User: The target is the thiosulfate oxidation carrier complex protein SoxZ, from Alphaproteobacteria.

Target sequence: MTTIRLSVPDTAERDEIIQIRAMIQHDMESGFRVGARGEFLPRDIITRFECFYNGDQVFAADFHPGVAANPFLEFHVRATDSGSFEFVWTDQHGEVWTDTASIQVS

Starting nanobody, numbered sequentially along its chain: QVQLQESGGGLVQPGGSLRLSCAASGFSISNYSLSWVRQAPGEGREWVSSISSDGSYTYYDDSVKGRFTIARDNVKNTLYLLMDSLKSDDTAVYYCTTFRYDRSRGVVQKVWGQGTQVTVSS

Structure prediction before any mutation:
Amino acid sequence: MTTIRLSVPDTAERDEIIQIRAMIQHDMESGFRVGARGEFLPRDIITRFECFYNGDQVFAADFHPGVAANPFLEFHVRATDSGSFEFVWTDQHGEVWTDTASIQVS
Amino acid sequence: QVQLQESGGGLVQPGGSLRLSCAASGFSISNYSLSWVRQAPGEGREWVSSISSDGSYTYYDDSVKGRFTIARDNVKNTLYLLMDSLKSDDTAVYYCTTFRYDRSRGVVQKVWGQGTQVTVSS
Repeated sequence: MTTIRLSVPDTAERDEIIQIRAMIQHDMESGFRVGARGEFLPRDIITRFECFYNGDQVFAADFHPGVAANPFLEFHVRATDSGSFEFVWTDQHGEVWTDTASIQVS
Repeated sequence: QVQLQESGGGLVQPGGSLRLSCAASGFSISNYSLSWVRQAPGEGREWVSSISSDGSYTYYDDSVKGRFTIARDNVKNTLYLLMDSLKSDDTAVYYCTTFRYDRSRGVVQKVWGQGTQVTVSS
């Protein structure tokens, strides 16, 4: 099954800039490769990643054919209020994987 | 049609307990992280608790930690919040939420239930 790995600080001071890292295990099959029997391997890619902080989008990225397997993202967010992050990956078929982490802000 | 429906709220005395349920329909919750959010009268929305997609991680706001327990039941397609040692400050409408792809709009959107009222008063 699909594995997600997240790195989110457990705590932060108000207005601290925190680093978030997120990875999804996914082959990112481009649709341009040919299999051992001469058949084209069907395209199967994640097309979009989004991060929401207390319901507000704070980061987004689009993915295209040619992005390597197991895409990894690192970005920064200003910690304002205690709450939750939601991480959403969407593939070319509209399938979605989500996961969550939380932060306590003092 | 994707829906979340909360139930189990009510009036309780301080120190009491309630179990909230959130029944999901139109999708399986097994691939989704899920959250509880509450809103007290005249206040903004406050995150309460979240659970990872596989249930292996649970998260709580400091104000409820040790008193509230989040759980999921994939067979019943339902999210729960077990609330113990309730205080007057816990009075709010409680919503369950997740994010879903809206195929007709081509965007990911937050899905909310209608909410269930919890009132803690003596």

Reply: All structures and binding effects discussed here are computed predictions, not experimental measurements.

User: What does N31->H + S53->G do to the nanobody?

Reply: N31 in CDR1 only grazes target W97 and T98, while S53 in CDR2 has a backbone hydrogen bond to target D99. The pair is predicted to impair binding. H31 gains a backbone-to-backbone bond with T98, but G53 loses the D99 bond, which may outweigh that gain. The starting design remains the reference, the best so far and the base for each new design.

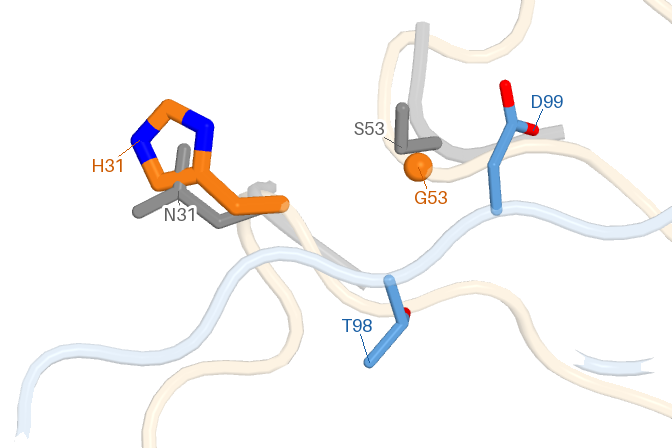
N31->H + S53->G beside target T98 and D99, with old side chains gray, new ones orange and target residues blue. Dashes in these pictures mark polar contacts in a single prediction; the discussion ignores those that don't recur across predictions.

User: What about S33->G + S52->R + V108->Y?

Reply: S33 hydrogen-bonds to target T98 and rests against D99 and T100, both of which binder S52 brushes. V108 in CDR3 contacts target V88. By the model, this design is far less likely to bind. R52 forms a salt bridge with target D99 and Y108 bonds to target T90, but G33 keeps only backbone bonds. Losing the serine's fit while accommodating two larger side chains may be the cost.

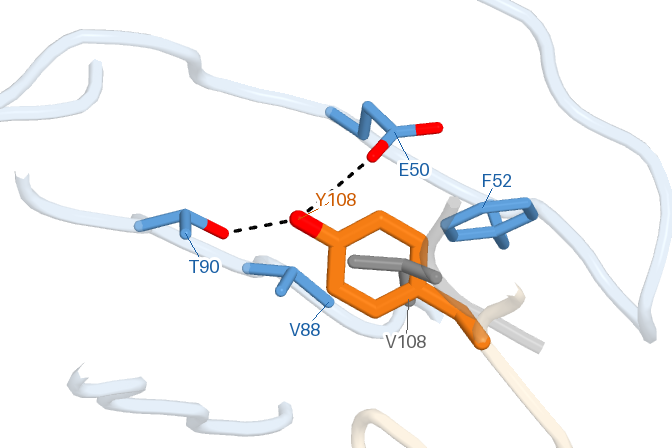
V108->Y with target E50, F52, V88 and T90.

User: And F99->P + R103->K in CDR3?

Reply: F99 lies against target F52, E86 and V88, and R103 hydrogen-bonds to the backbone of target H93. Predicted binding falls sharply. No reliable pose emerges, so contacts cannot explain why, though proline would remove the aromatic ring and could distort the loop.

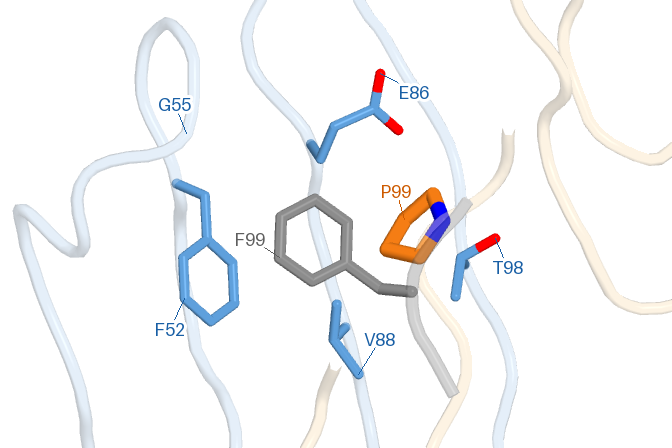
F99->P with target F52, E86 and V88.

User: How does S35->H + Y59->T fare?

Reply: S35 in CDR1 hardly reaches target E86, while Y59 in CDR2 lies across target T100, A101 and S102. The substitutions are predicted to impair binding greatly. H35 bonds to E86 and T59 to S102, but threonine no longer covers T100 and A101. The new hydrogen bonds may not repay the lost ring packing.

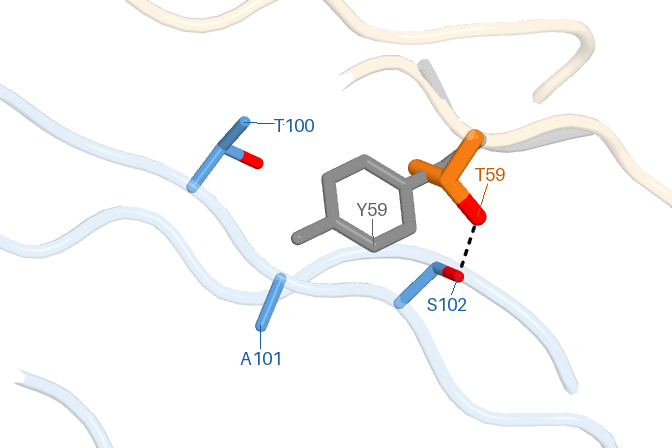
Y59->T with target T100, A101 and S102.

User: What happens with Y32->F + V107->K + K110->R?

Reply: Y32 in CDR1 sits against target V96 and T98. In CDR3, V107 has no lasting target contact and K110 just skims target G55. The model finds this design far more likely to bind, and it becomes the reference. F32 keeps the same packing, K107 stays free, and R110 forms a salt bridge with target E86. Binder S53 also adds a bond to target D99. Arginine's broad guanidinium group suits a carboxylate, making the bridge a plausible cause, although the three substitutions are not separated.

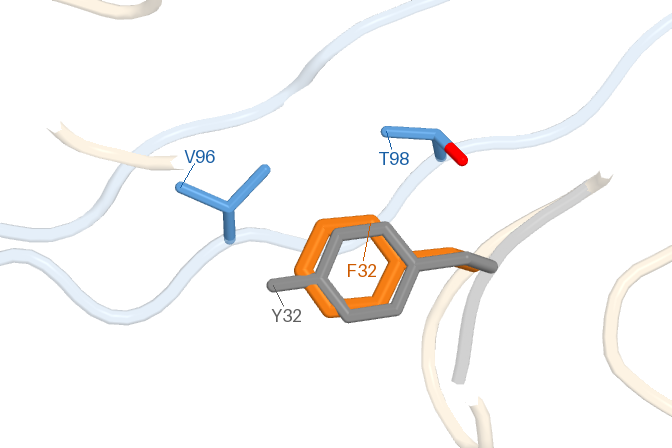
Y32->F with target V96 and T98.

User: What about F32->Y + T58->S?

Reply: F32 contacts target V96 and T98, and T58 in CDR2 has no stable partner on the target. This pair is predicted to improve binding and is carried forward in the new reference. The restored tyrosine packs on the same residues, S58 remains uninvolved, and binder D62 gains a hydrogen bond to target Q104. That bond may help, but contacts at the substituted positions do not explain the gain.

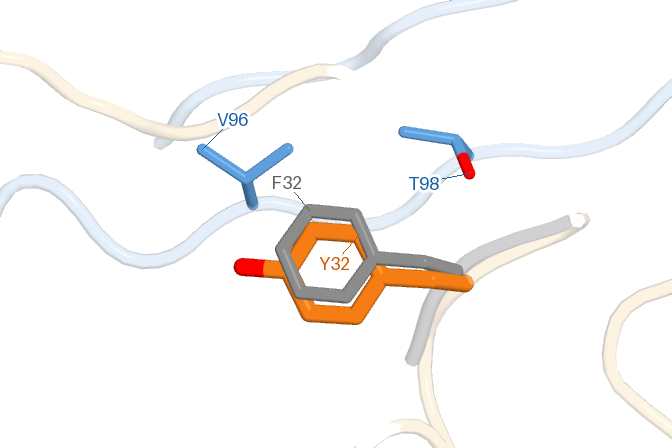
F32->Y with target V96 and T98.

User: And S53->G + F99->Y?

Reply: S53 hydrogen-bonds to target D99, and F99 covers target F52, E86 and V88. Binding is much less likely, by the model. Y99 keeps those neighbors, but G53 lets go of D99, and binder N31 loses the contacts it has in the reference with target V96, W97 and T98. A looser hold along this strand probably contributes, though a cost from the added hydroxyl cannot be excluded.

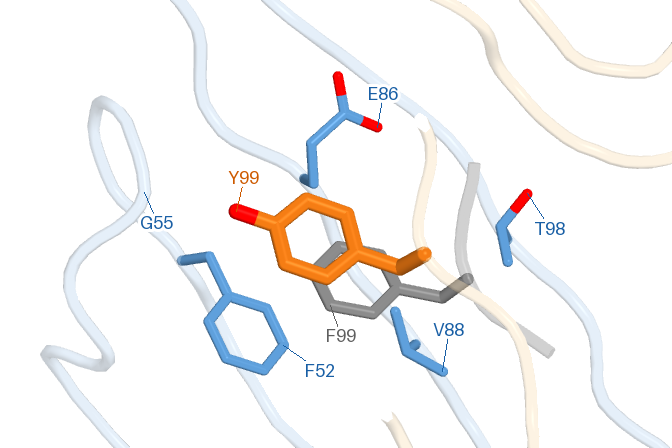
F99->Y with target F52, E86 and V88.

User: What comes of N31->L + S33->A + F99->I?

Reply: N31 bonds to the backbone of target V96 and T98 and touches W97. S33 bonds to target T98 and D99, and F99 meets target F52, E86 and V88. The design is predicted to bind less well than the reference. I99 retains its partners, but L31 keeps only a backbone bond to T98, A33 merely touches target T100, and binder S53 loses its D99 bonds. Nonpolar side chains seem poorly suited to this hydrogen-bond network.

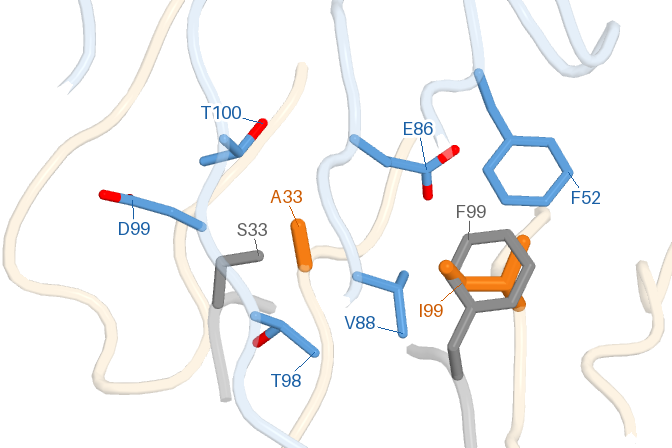
F99->I + S33->A with target F52, E86, V88 and T98 to T100.

User: How about S35->G + Y59->R?

Reply: S35 lightly touches target E86, and Y59 spans target T100 to S102. The model predicts a large impairment. G35 makes no steady contact, and R59 trades the ring's packing for a salt bridge with target D99. Binder N31 and S33 lose bonds to the target backbone, suggesting that the bridge comes with a less favorable seating.

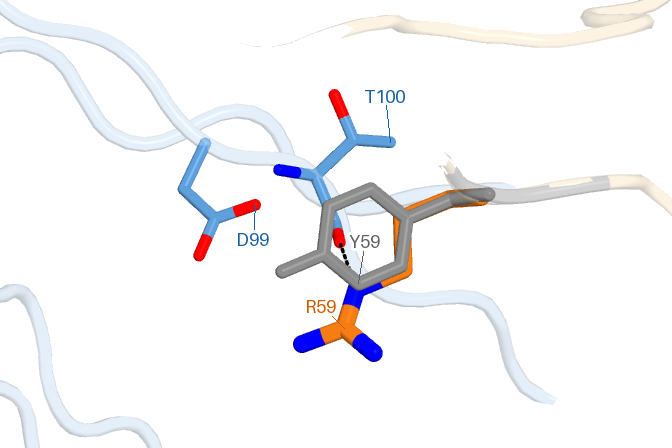
Y59->R with target D99 and T100, the old binder overlaid on the new pose.

User: What does S33->K + I51->Y + R110->H do?

Reply: S33 bonds to target T98 and D99, I51 in CDR2 grazes target T100, and R110 pairs with target E86. This design is much less likely to bind, by the model, which cannot place it with confidence. Lysine may crowd the serine's site, and the shorter, mostly neutral histidine is probably a poor partner for E86, but there are no contacts to check.

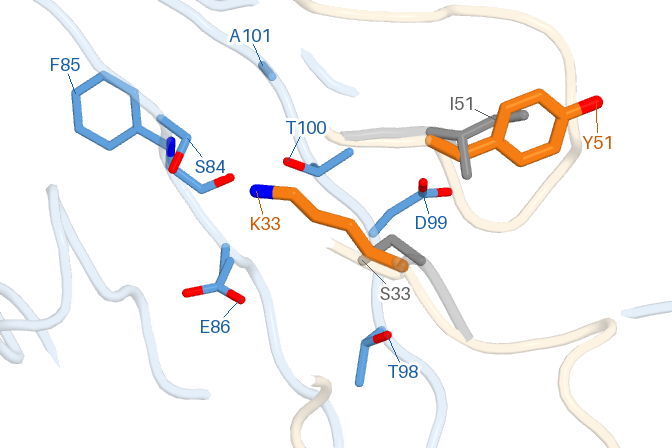
S33->K + I51->Y, overlaid on the reference pose, with target S84 to E86 and T98 to A101.

User: And S50->M + F99->Y?

Reply: S50 in CDR2 rests on target T100, and F99 on target F52, E86 and V88. Predicted binding drops steeply. Y99 keeps the same partners and M50 also reaches target S84, while binder framework residue W47 comes away from target G83, S84 and S102. The longer methionine may displace it, though the tyrosine could share the blame.

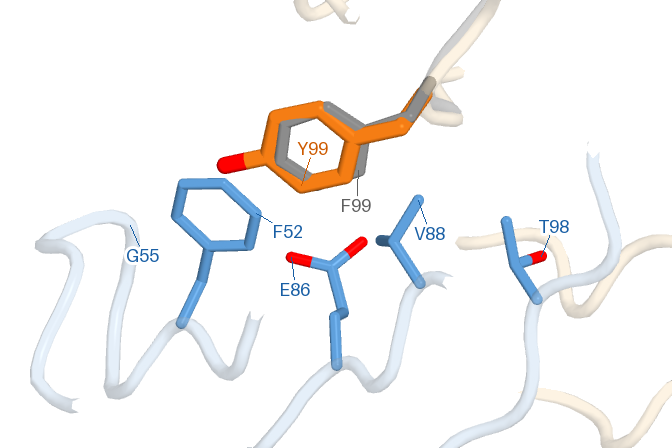
F99->Y with target F52, G55, E86, V88 and T98.

User: What is the effect of S33->T + S35->G + S52->K?

Reply: S33 bonds to target T98 and D99, S35 skims target E86, and S52 skims target D99 and T100. Together the substitutions are predicted to impair binding severely. K52 makes a salt bridge with D99, but T33 retains only part of the serine's hydrogen bonding, G35 has no lasting contact, and binder N31 loses target V96 and W97. Even threonine's extra methyl may fit badly here, or the lysine may shift the loops.

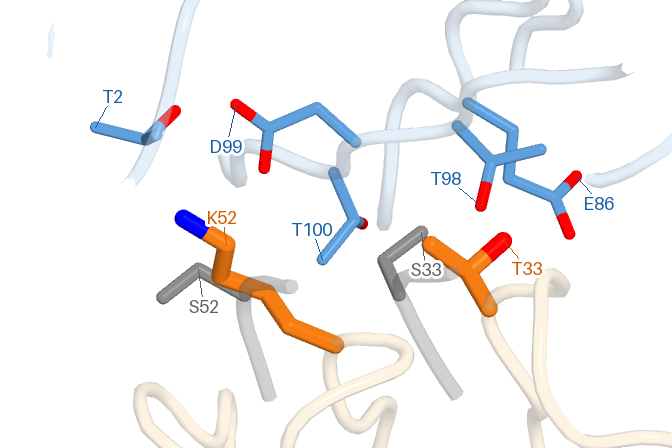
S33->T + S52->K with target E86, T98, D99 and T100.

User: How does S53->E + Y59->F compare?

Reply: S53 hydrogen-bonds to target D99, and Y59 covers target T100 to S102. The model rates binding far less likely than for the reference. F59 preserves the packing, but E53 puts a negative charge beside D99, and binder N31 loses its hold on target V96 and W97. Repulsion in place of hydrogen bonding is the likeliest reason.

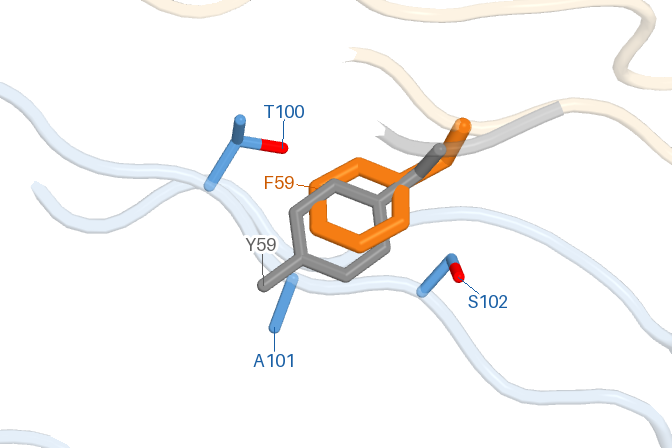
Y59->F with target T100, A101 and S102.

User: What about S33->D + S52->F + S53->G?

Reply: All three serines sit by target D99: S33 bonds to its backbone and to target T98, S52 brushes it, and S53 bonds to it. A large loss of binding is predicted, with no dependable pose. Contacts therefore offer no explanation, but an acid and a bulky ring near D99 could bring repulsion and crowding.

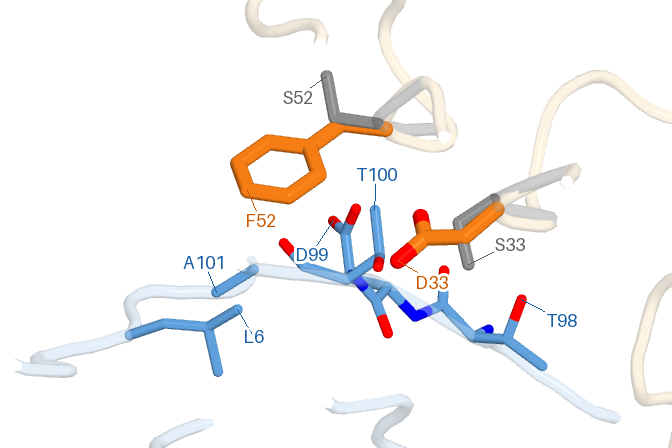
S33->D + S52->F, overlaid on the reference pose, with target L6 and T98 to A101.

User: And S50->I + Y59->A?

Reply: S50 touches target T100, and Y59 stretches from there to target S102. This pair is expected to impair binding heavily. I50 adds contacts with target S84 and E86, but A59 scarcely reaches S102. Binder Y57 takes up contacts on the vacated stretch, apparently without making up for the missing ring.

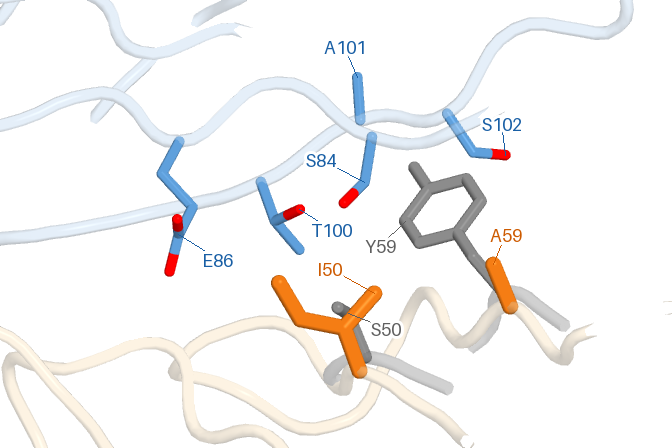
S50->I + Y59->A with target S84, E86 and T100 to S102.

User: What happens with S33->Y + S35->K?

Reply: S33 nestles against target T98 to T100, and S35 hardly meets target E86. By the model, the design is far less likely to bind. Y33 keeps backbone bonds with T98 and bonds to E86, with which K35 forms a salt bridge. However, binder W47 loses target G83, S84 and S102, so the added bulk may pry the framework away.

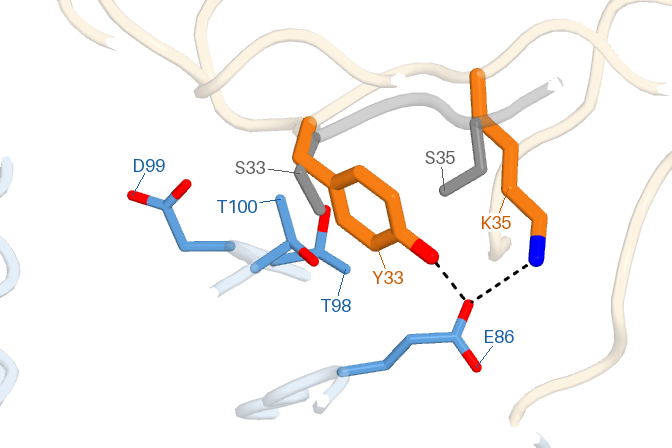
S33->Y + S35->K with target E86 and T98 to T100.

User: How does N31->T + S52->T + R110->A fare?

Reply: N31 holds target V96 to T98, S52 grazes target D99 and T100, and R110 bridges to target E86. Predicted binding is much weaker. T31 keeps the asparagine's contacts and T52 leans on D99, but A110 cannot form the salt bridge. Its loss is a likely cause, although binder S53 and D62 also lose hydrogen bonds.

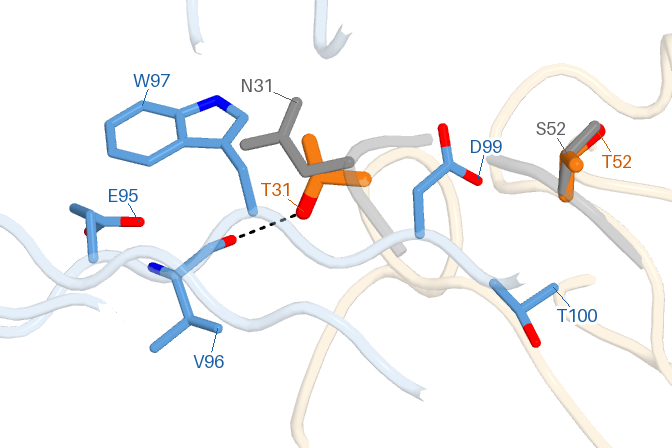
N31->T + S52->T with target E95, V96, W97, D99 and T100.

User: Which design is best overall, and what does this target want from a binder?

Reply: The best carries T58->S + V107->K + K110->R, with Y32 restored. It is predicted to be far more likely to bind than the start, and its modelled interface is confident.

Final sequence: QVQLQESGGGLVQPGGSLRLSCAASGFSISNYSLSWVRQAPGEGREWVSSISSDGSYSYYDDSVKGRFTIARDNVKNTLYLLMDSLKSDDTAVYYCTTFRYDRSRGKVQRVWGQGTQVTVSS

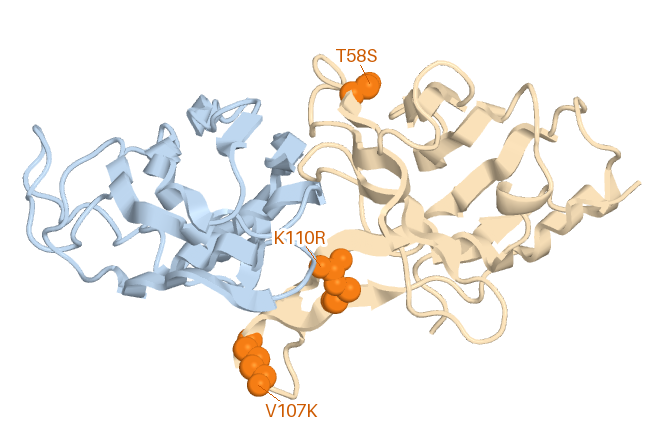
The whole final complex, with the target pale blue, the binder pale orange and side chains that differ from the start as orange spheres.

The predictions favor a binder that lies closely along the target strand from V96 to Q104. Binder N31, S33 and S53 supply hydrogen bonds, many involving backbone atoms. Small, neutral serines appear best at 33 and 53, while threonine can keep the contacts at 31. Farther along, binder D62 bonds to target Q104.

Aromatic side chains provide much of the packing: binder Y32 on target V96 and T98, W47 on target G83, S84 and S102, Y59 on target T100 to S102, F99 on target F52, E86 and V88, and Y101 on target T90 and G94. A long, positive side chain at binder 110 appears to suit target E86, and binder R103 reaches the backbone of target H93.

Because substitutions come in groups, these preferences are inferences. The predictions disfavor designs that enlarge binder 33, 35, 50 or 52, put an acid near target D99, remove the ring at binder 59 or 99, or give up R110. They also argue against gaining a hydrogen bond or salt bridge at the expense of the existing strand bonds or the packing of binder W47.